Nanobody mutations against glutathione-dependent formaldehyde-activating protein

The target is glutathione-dependent formaldehyde-activating protein (GFA) from Gammaproteobacteria: MQTASCNCGQLSLSVSGEPIRVSVCHCNACQKRTGSAFGVQARYPLKQVTFTGVSHHYQRVGDDGATITFKFCPHCGGNLWFTMDVMPDVVAIPLGNFADDAVHKSQLAAPSVVVYQDRCHDWVKLEGIDEVYD

The starting nanobody, numbered sequentially rather than by an antibody scheme, is: QVQLVETGGGLVQPGGSLRLSCTASGFKHPILLETWYRQAPGKQRELVAVIFVSIRETNYTDSVRGRFTISRDNTKNMVYLQMNSLKPEDTAVYYCNVGKQDSWGQGTQVTVSS

Backbone model:
């Protein structure tokens, strides 16, 4: 059982079992969402996740046409998880939300897949990637 | 420029099968999310099937679940829609999309009638 939370702690979640996959996303929306060069998220079956606290949501239509729903803490603004309407039983959790969980840091497999590589900054290089998608 | 070519449509009787193919070009790497949509006369374009390659999962709209199968050939960079047990309500123009909502092909007509 591993725990992720927003900065203030009131919005949290726990996961059981292994993620389906861990991915890096270079799309512009993930760059804006994270305020970073790319996003990294672990995806879990919804049934493996338990949520606690109050969330607000924001929806957008992604480049692929799917509706993406972001759940964030209304107090501190942290985006704790997001979902896609085309895959309603899968939850994406930004990897950084697990930063306080020492077990998660020691046991999480590295990202194996990169998406939206055509949006990657020239100075980013990732090791251990098995699959690359644009 | 991204280019999409849908093939494999046609006229079939109820209960028949068709296999649609999508050839996509103009990419350096394979595409993350590949979908089939359809648009019947007088209706809005609707999602039919999706393959989410980053997690190797598929999903379908309820009306086609169990009858249609989306698949991908990574070596040929092709996406397929196997359509079995076709019904008159499946009649539509079918479109593939490769994560670029402003890039649509001409589509392929599927007509199911006796």
């Amino acid at each position: 059982m591993q725990t992720a939370s927003c900065n203030c702690g009131q919005l949290s979640l726990s996961v059981s079992g292994e993620p389906i996959r861990v991915s890096v996303c270079h799309c512009n929306a993930c760059q804006k969402r994270t305020g970073s060069a790319f996003g990294v998220q672990a995806r879990y079956p919804l049934k493996q996740v338990t949520f606690t606290g109050v969330s607000h949501h924001y929806q957008r239509v992604g480049d692929d046409g799917a509706t993406i729903t972001f759940k964030f803490c209304p107090h501190c603004g942290g985006n704790l998880w997001f979902t896609m309407d085309v895959m309603p039983d899968v939850v994406a959790i930004p990897l950084g939300n697990f930063a306080d969980d020492a077990v998660h840091k020691s046991q999480l497999a590295a990202p194996s897949v990169v998406v939206y590589q055509d949006r990657c900054h020239d100075w980013v290089k990732l090791e251990g990637i098995d699959e690359v998608y644009d | 420029q991204v280019q999409l070519v849908e093939t494999g449509g046609g006229l079939v009787q109820p209960g028949g099968s068709l296999r649609l193919s999508c050839t996509a070009s103009g990419f350096k790497h394979p595409i993350l999310l590949e979908t089939w949509y359809r648009q019947a006369p007088g209706k809005q374009r609707e999602l039919v099937a999706v393959i989410f390659v980053s997690i190797r999962e598929t999903n379908y709209t309820d009306s086609v679940r169990g009858r249609f199968t989306i698949s991908r050939d990574n070596t040929k960079n092709m996406v397929y829609l196997q359509m079995n047990s076709l019904k008159p309500e499946d009649t539509a123009v079918y479109y593939c999309n490769v994560g670029k909502q402003d890039s649509w092909g001409q589509g392929t007509q599927v007509t199911v009638s006796s």

All structures and outcomes here are computed predictions, not measurements, and real binding may differ.

Candidate 1. Problem: Binder L32 in CDR1 rests against target V115 and Y116 and shares a backbone hydrogen bond with target D134. In CDR3, Q101 contacts target G65. Would swapping the starting design for the L32S/Q101E variant improve our hit? Solution: Yes, an improvement is predicted, and this becomes the working design. S32 keeps the backbone bond, adds a side-chain bond to the target D134 backbone and contacts target V115 and Y133. E101 only grazes target D63 and R119. The added bond may help, but neither mutation is tested alone.

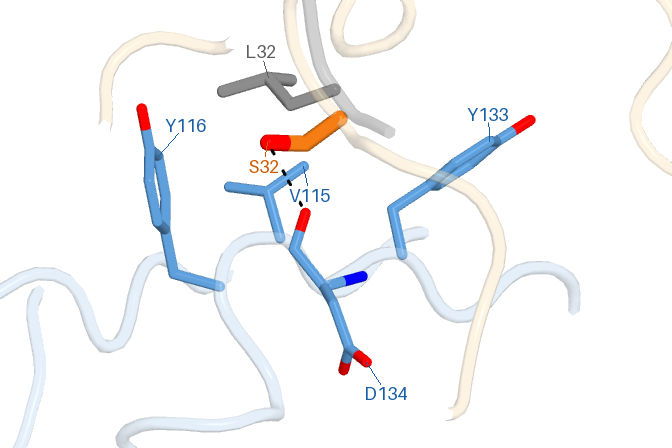
L32S is shown with the old side chain gray, the new one orange and target V115, Y116, Y133 and D134 blue. Each close-up shows one of several predicted models, with close polar atoms joined by dashes; a bond that most other predictions lack is treated as absent in the text.

Candidate 2. Problem: Binder I31 in CDR1 brushes target Y133 and D134, while S54 in CDR2 lightly touches target R21, S23, R43, V113 and V115. Is the I31K/S54N variant predicted to bind more strongly? Solution: No, it is predicted to bind more weakly and is dropped. K31 lies against target D134, and N54 keeps the same faint contacts. Binder S32 loses its side-chain hydrogen bond, and H29 and L47 lose some packing, so the cost may be indirect.

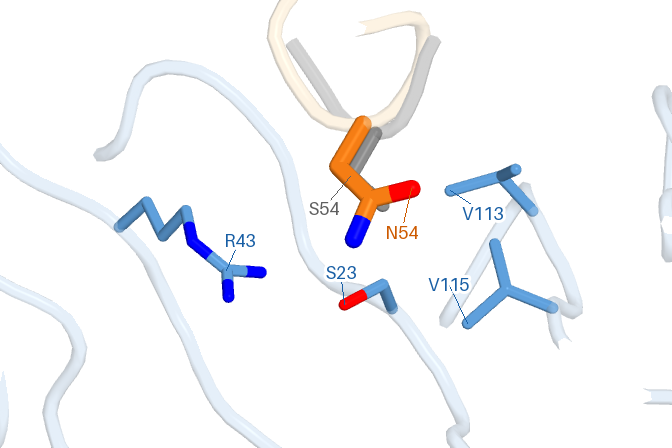
S54N is shown among target S23, R43, V113 and V115.

Candidate 3. Problem: Binder V53 in CDR2 contacts target Y133, and its backbone hydrogen-bonds to target R21. What would you expect from V53S? Solution: Expect stronger binding, probably, and the working design takes up the mutation. S53 still contacts target Y133 and now bonds to it through its own backbone. Binder S54 takes over the bond to target R21 and also meets Y133. A smaller residue may let the loop settle better, outweighing the loss of binder S32's bonds to target D134.

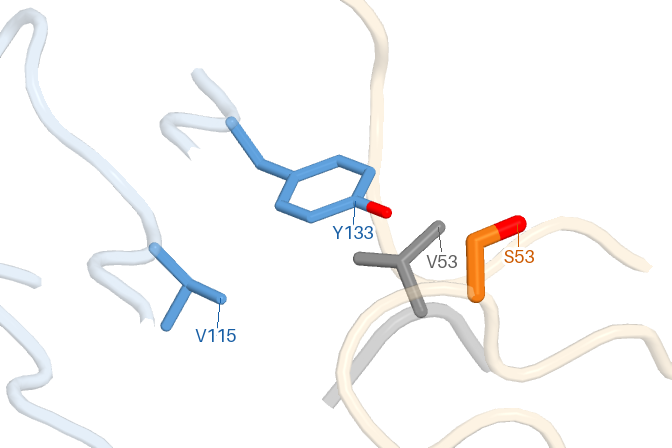
V53S is shown beside target V115 and Y133.

Candidate 4. Problem: Binder E57 in CDR2 lies against target M87. In CDR3, N97 contacts target D64, the G99 backbone bonds to target Y116, and D102 grazes target D63. Would adopting E57L/N97Y/G99N/D102S improve our hit? Solution: Yes, the prediction improves, and all four mutations carry forward. L57 contacts target M87, Y97 target D64 and S102 target D63, while N99 loses the backbone bond. Framework Y37 now bonds to the side chain of target D64, and binder E101 forms a salt bridge with target R119. Leucine plausibly suits methionine better than glutamate does, and serine removes a charge near an acidic loop, but this candidate cannot apportion the credit.

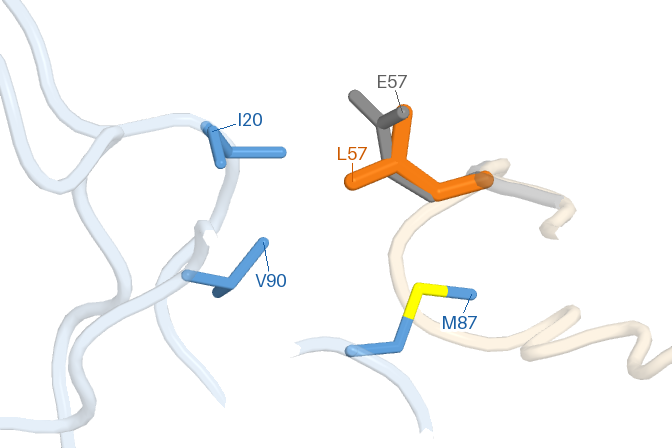
E57L is shown with target I20, M87 and V90.

Candidate 5. Problem: In CDR1, F27 grazes target D134 and I31 rests against it. V50 in CDR2 contacts target V86. K100 in CDR3 touches target Y116 and D134 and pairs with D118. Is the F27L/I31Y/V50G/K100R variant predicted to bind more strongly? Solution: No, predicted binding is far weaker, so the working design stays. The pose shifts: L27 has no steady contact, Y31 meets target Y133, G50 only brushes target M87, and R100 contacts target D64 without the D118 salt bridge. Losing that bridge and the valine's packing may both contribute.

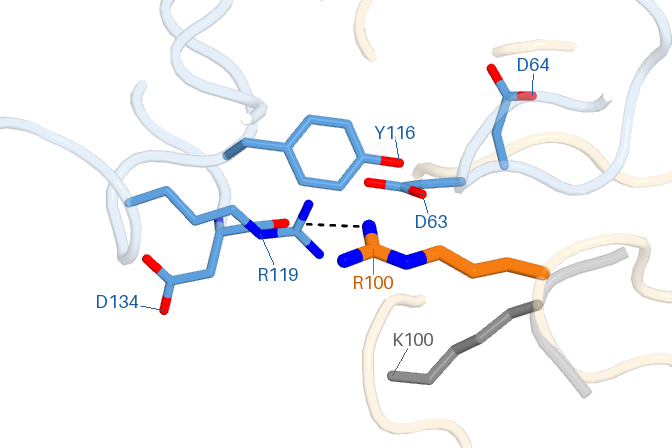
K100R is shown near target D63, D64, Y116, R119 and D134, with the old binder laid onto the new pose.

Candidate 6. Problem: Binder I31 contacts target D134. In CDR2, S53 bonds to target Y133, R56 pairs with target E131 near R21, and N59 bonds to the target V86 backbone while touching M87. What would you expect from I31T/S53G/R56V/N59T? Solution: Expect much weaker binding, likely, and the candidate is set aside. No reliable bound arrangement emerges, so new contacts cannot be read. Removing both the salt-bridging arginine and the hydrogen-bonding asparagine is a plausible cause.

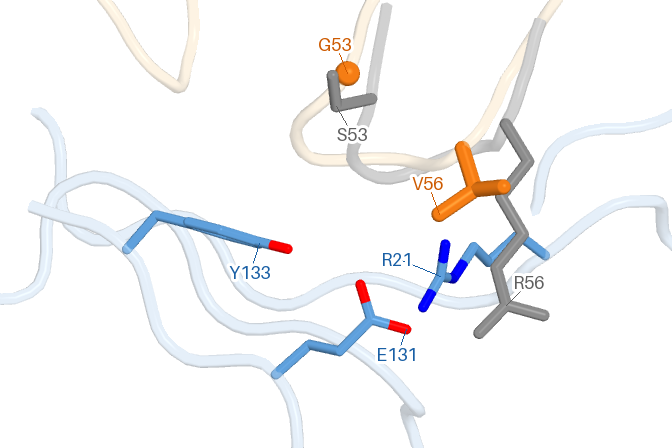
R56V and S53G are shown with target R21, E131 and Y133.

Candidate 7. Problem: In CDR2, T58 skims target M87, while N59 rests on it and bonds to the target V86 backbone. Would swapping the working design for the T58V/N59G variant improve our hit? Solution: No, a large setback is predicted. Both new residues make only glancing contact with target V86 and M87, and binder K28 loses its bond to target D134. Glycine cannot replace the asparagine's side-chain bond, which is the likelier cause, though T58V may contribute.

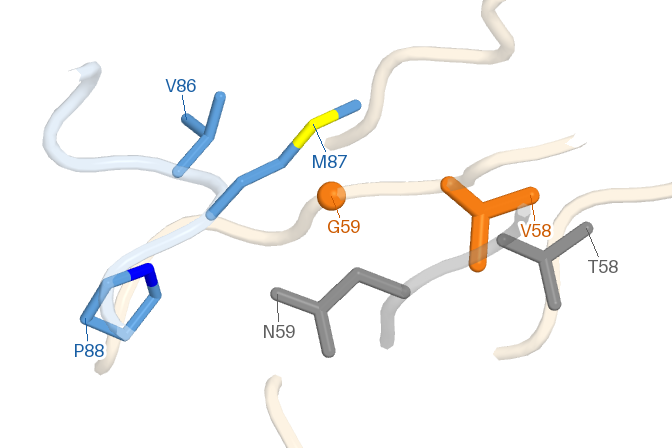
N59G and T58V are shown beside target V86, M87 and P88.

Candidate 8. Problem: In CDR2, F52 sits against target R43, M84 and M87. Binder S54 contacts target V113 and Y133, and its backbone bonds to target R21. Is the F52W/S54G variant predicted to bind more strongly? Solution: No, it is predicted to bind far more weakly and is discarded. W52 keeps the same partners, while G54 retains the bond but loses the packing. Binder L33 also loses contact with target M84. The larger ring may crowd its neighbours, or glycine may loosen the loop.

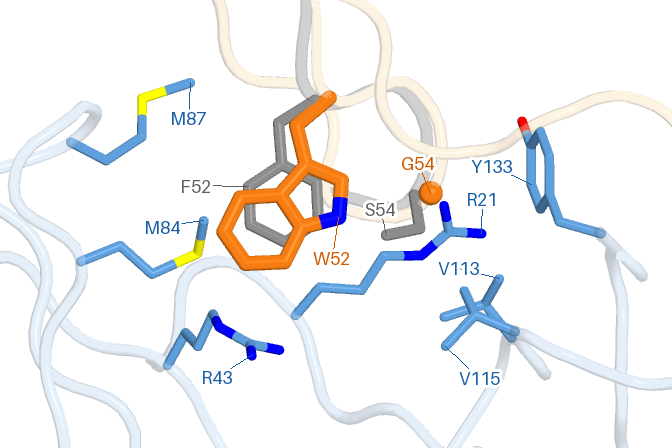
S54G and F52W are shown among target R21, R43, M84, M87, V113 and Y133.

Candidate 9. Problem: In CDR1, I31 contacts target D134 and L33 target M84. In CDR2, I55 contacts target R43 and T58 skims target M87. What would you expect from I31L/L33Y/I55Y/T58N? Solution: Expect much weaker binding, likely, so none is kept. L31 and N58 change little, Y33 trades target M84 for a hydrogen bond to D64, and Y55 adds target V115. However, binder F52 loses target R43, K100 loses target Y116, and E101 loses its salt bridge. The bulky tyrosines may gain contacts by displacing more useful ones.

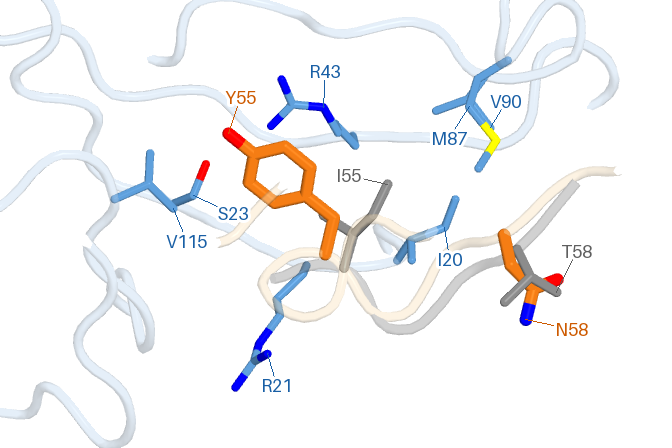
I55Y and T58N are shown with target I20, R21, R43, M87 and V115.

Candidate 10. Problem: Binder L57 in CDR2 rests against target M87. Would switching to the L57I variant improve our hit? Solution: No, a setback is predicted, and leucine stays. I57 still meets target M87 and adds I20, while binder I55 gains target R21. These contacts do not explain the decline, though branching closer to the backbone may fit less comfortably.

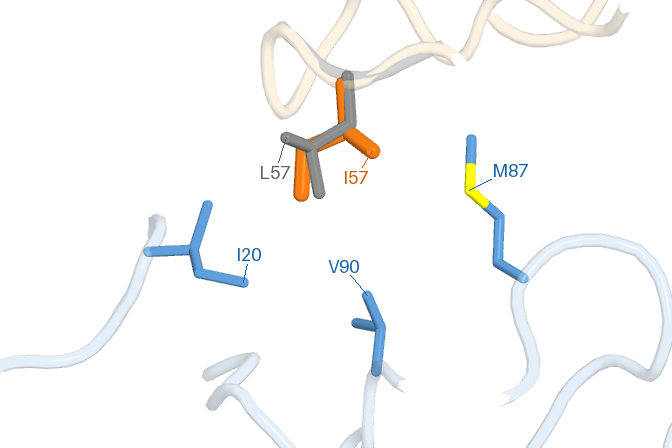
L57I is shown beside target I20, M87 and V90.

Candidate 11. Problem: Binder S53 in CDR2 touches target Y133 and bonds to it through its own backbone, while Y97 in CDR3 lies against target D64. Is the S53G/Y97F variant predicted to bind more strongly? Solution: No, predicted binding appears comparable, and the working design is unchanged. G53 keeps the backbone bond without the packing, and F97 contacts target D63 and D64. Neither hydroxyl seems essential, although opposing effects could cancel.

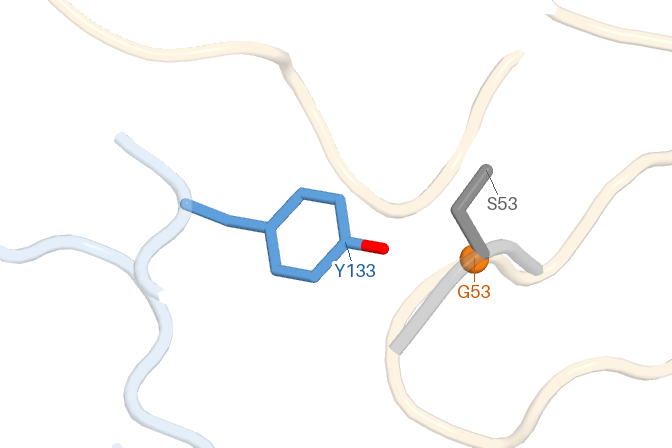
S53G is shown next to target Y133.

Candidate 12. Problem: Binder L33 in CDR1 nestles against target M84. What would you expect if L33K were applied? Solution: Expect weaker binding, likely, so L33 remains. K33 only brushes target M84 and V86, and a new contact between binder S32 and target V115 does not compensate. A charged side chain probably suits this nonpolar patch poorly.

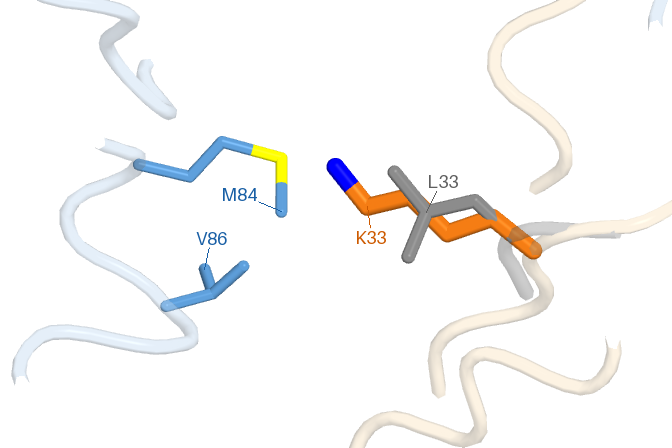
L33K is shown with target M84 and V86.

Candidate 13. Problem: Binder Y97 in CDR3 leans on target D64. Would swapping the working design for the Y97N reversion improve our hit? Solution: No, it is a predicted setback, and tyrosine stays. N97 hardly reaches target D64, binder Y37 loses its hydrogen bond there, and binder E101 loses its salt bridge to target R119. This isolates a mutation from candidate 4. Since phenylalanine appears tolerated, the aromatic ring probably supports the surrounding contacts.

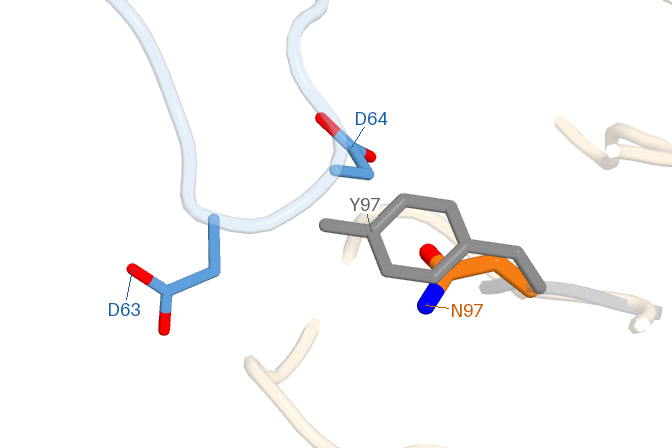
Y97N is shown beside target D63 and D64.

Candidate 14. Problem: Binder N59 in CDR2 bonds to the target V86 backbone and contacts target M87. Is the N59V variant predicted to bind more strongly? Solution: No, it is predicted to bind far more weakly and is rejected. The binder adopts a different pose, with V59 against target M87 and V90. Valine has no side-chain hydrogen-bonding group. Together with the threonine and glycine candidates, this suggests that the asparagine's amide anchors the pose.

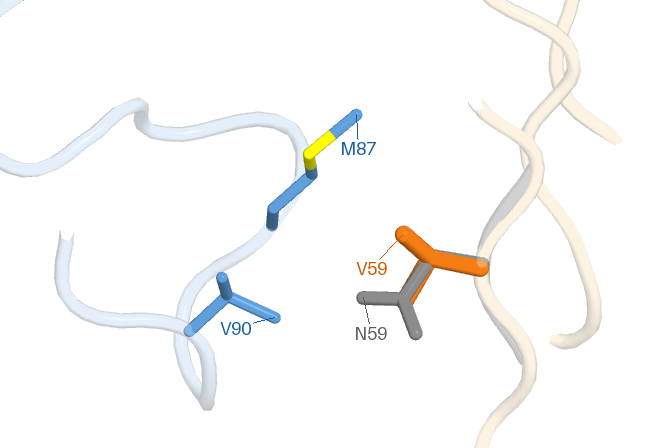
N59V is shown near target M87 and V90, with the old binder laid onto the new pose.

Candidate 15. Problem: Binder S32 in CDR1 sits against target Y133. What would you expect from S32R? Solution: Expect weaker binding, likely, and serine is retained. R32 contacts target V115, Y116 and Y133, hydrogen-bonds to Y116 and restores the backbone bond with target D134. Yet framework Y37 loses both its packing and its bond to target D64. Accommodating the long side chain may cost more there than it gains locally.

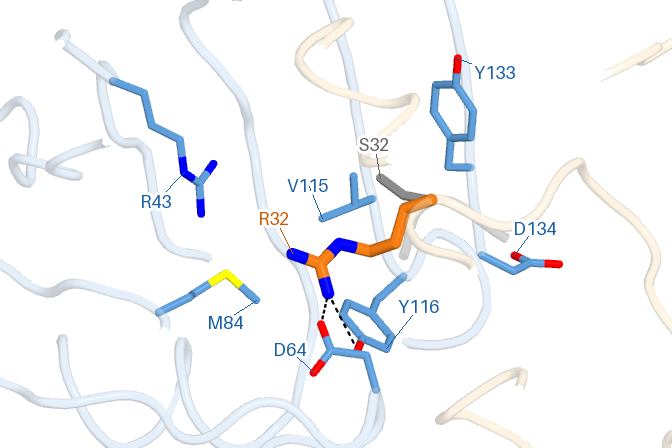
S32R is shown among target D64, V115, Y116, Y133 and D134.

The best design overall is candidate 4, which carries L32S, V53S, E57L, N97Y, G99N, Q101E and D102S. It is predicted to be far better than the start, with a confidently modelled interface. Its sequence is: QVQLVETGGGLVQPGGSLRLSCTASGFKHPISLETWYRQAPGKQRELVAVIFSSIRLTNYTDSVRGRFTISRDNTKNMVYLQMNSLKPEDTAVYYCYVNKESSWGQGTQVTVSS

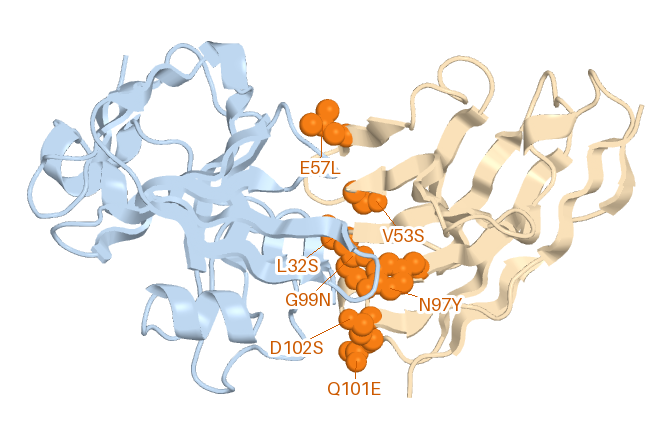
The final complex is shown with the target pale blue, the binder pale orange and the side chains that differ from the start as orange spheres.

The predictions favor a binder that meets the target's M84, V86 and M87 patch with nonpolar side chains, here L33, V50, F52 and L57, and bonds to the target V86 backbone through N59. That asparagine has the clearest support, since every candidate replacing it fares far worse. At the target's Y133 and D134 end, binder residues 28 to 32 supply packing and hydrogen bonds, and small residues seem to suit binder positions 32 and 53, with serine at 54.

Against target D64, the predictions favor an aromatic residue at binder position 97 alongside framework Y37. The best design also pairs binder R56, K100 and E101 with target E131, D118 and R119, respectively, though none of these positions is tested alone. The predictions discourage lysine at binder position 33, isoleucine at 57 and arginine at 32, and, less certainly, larger rings at 33, 52 and 55. Extra contacts are a poor trade when they disturb the hydrogen bonds and salt bridges already in place.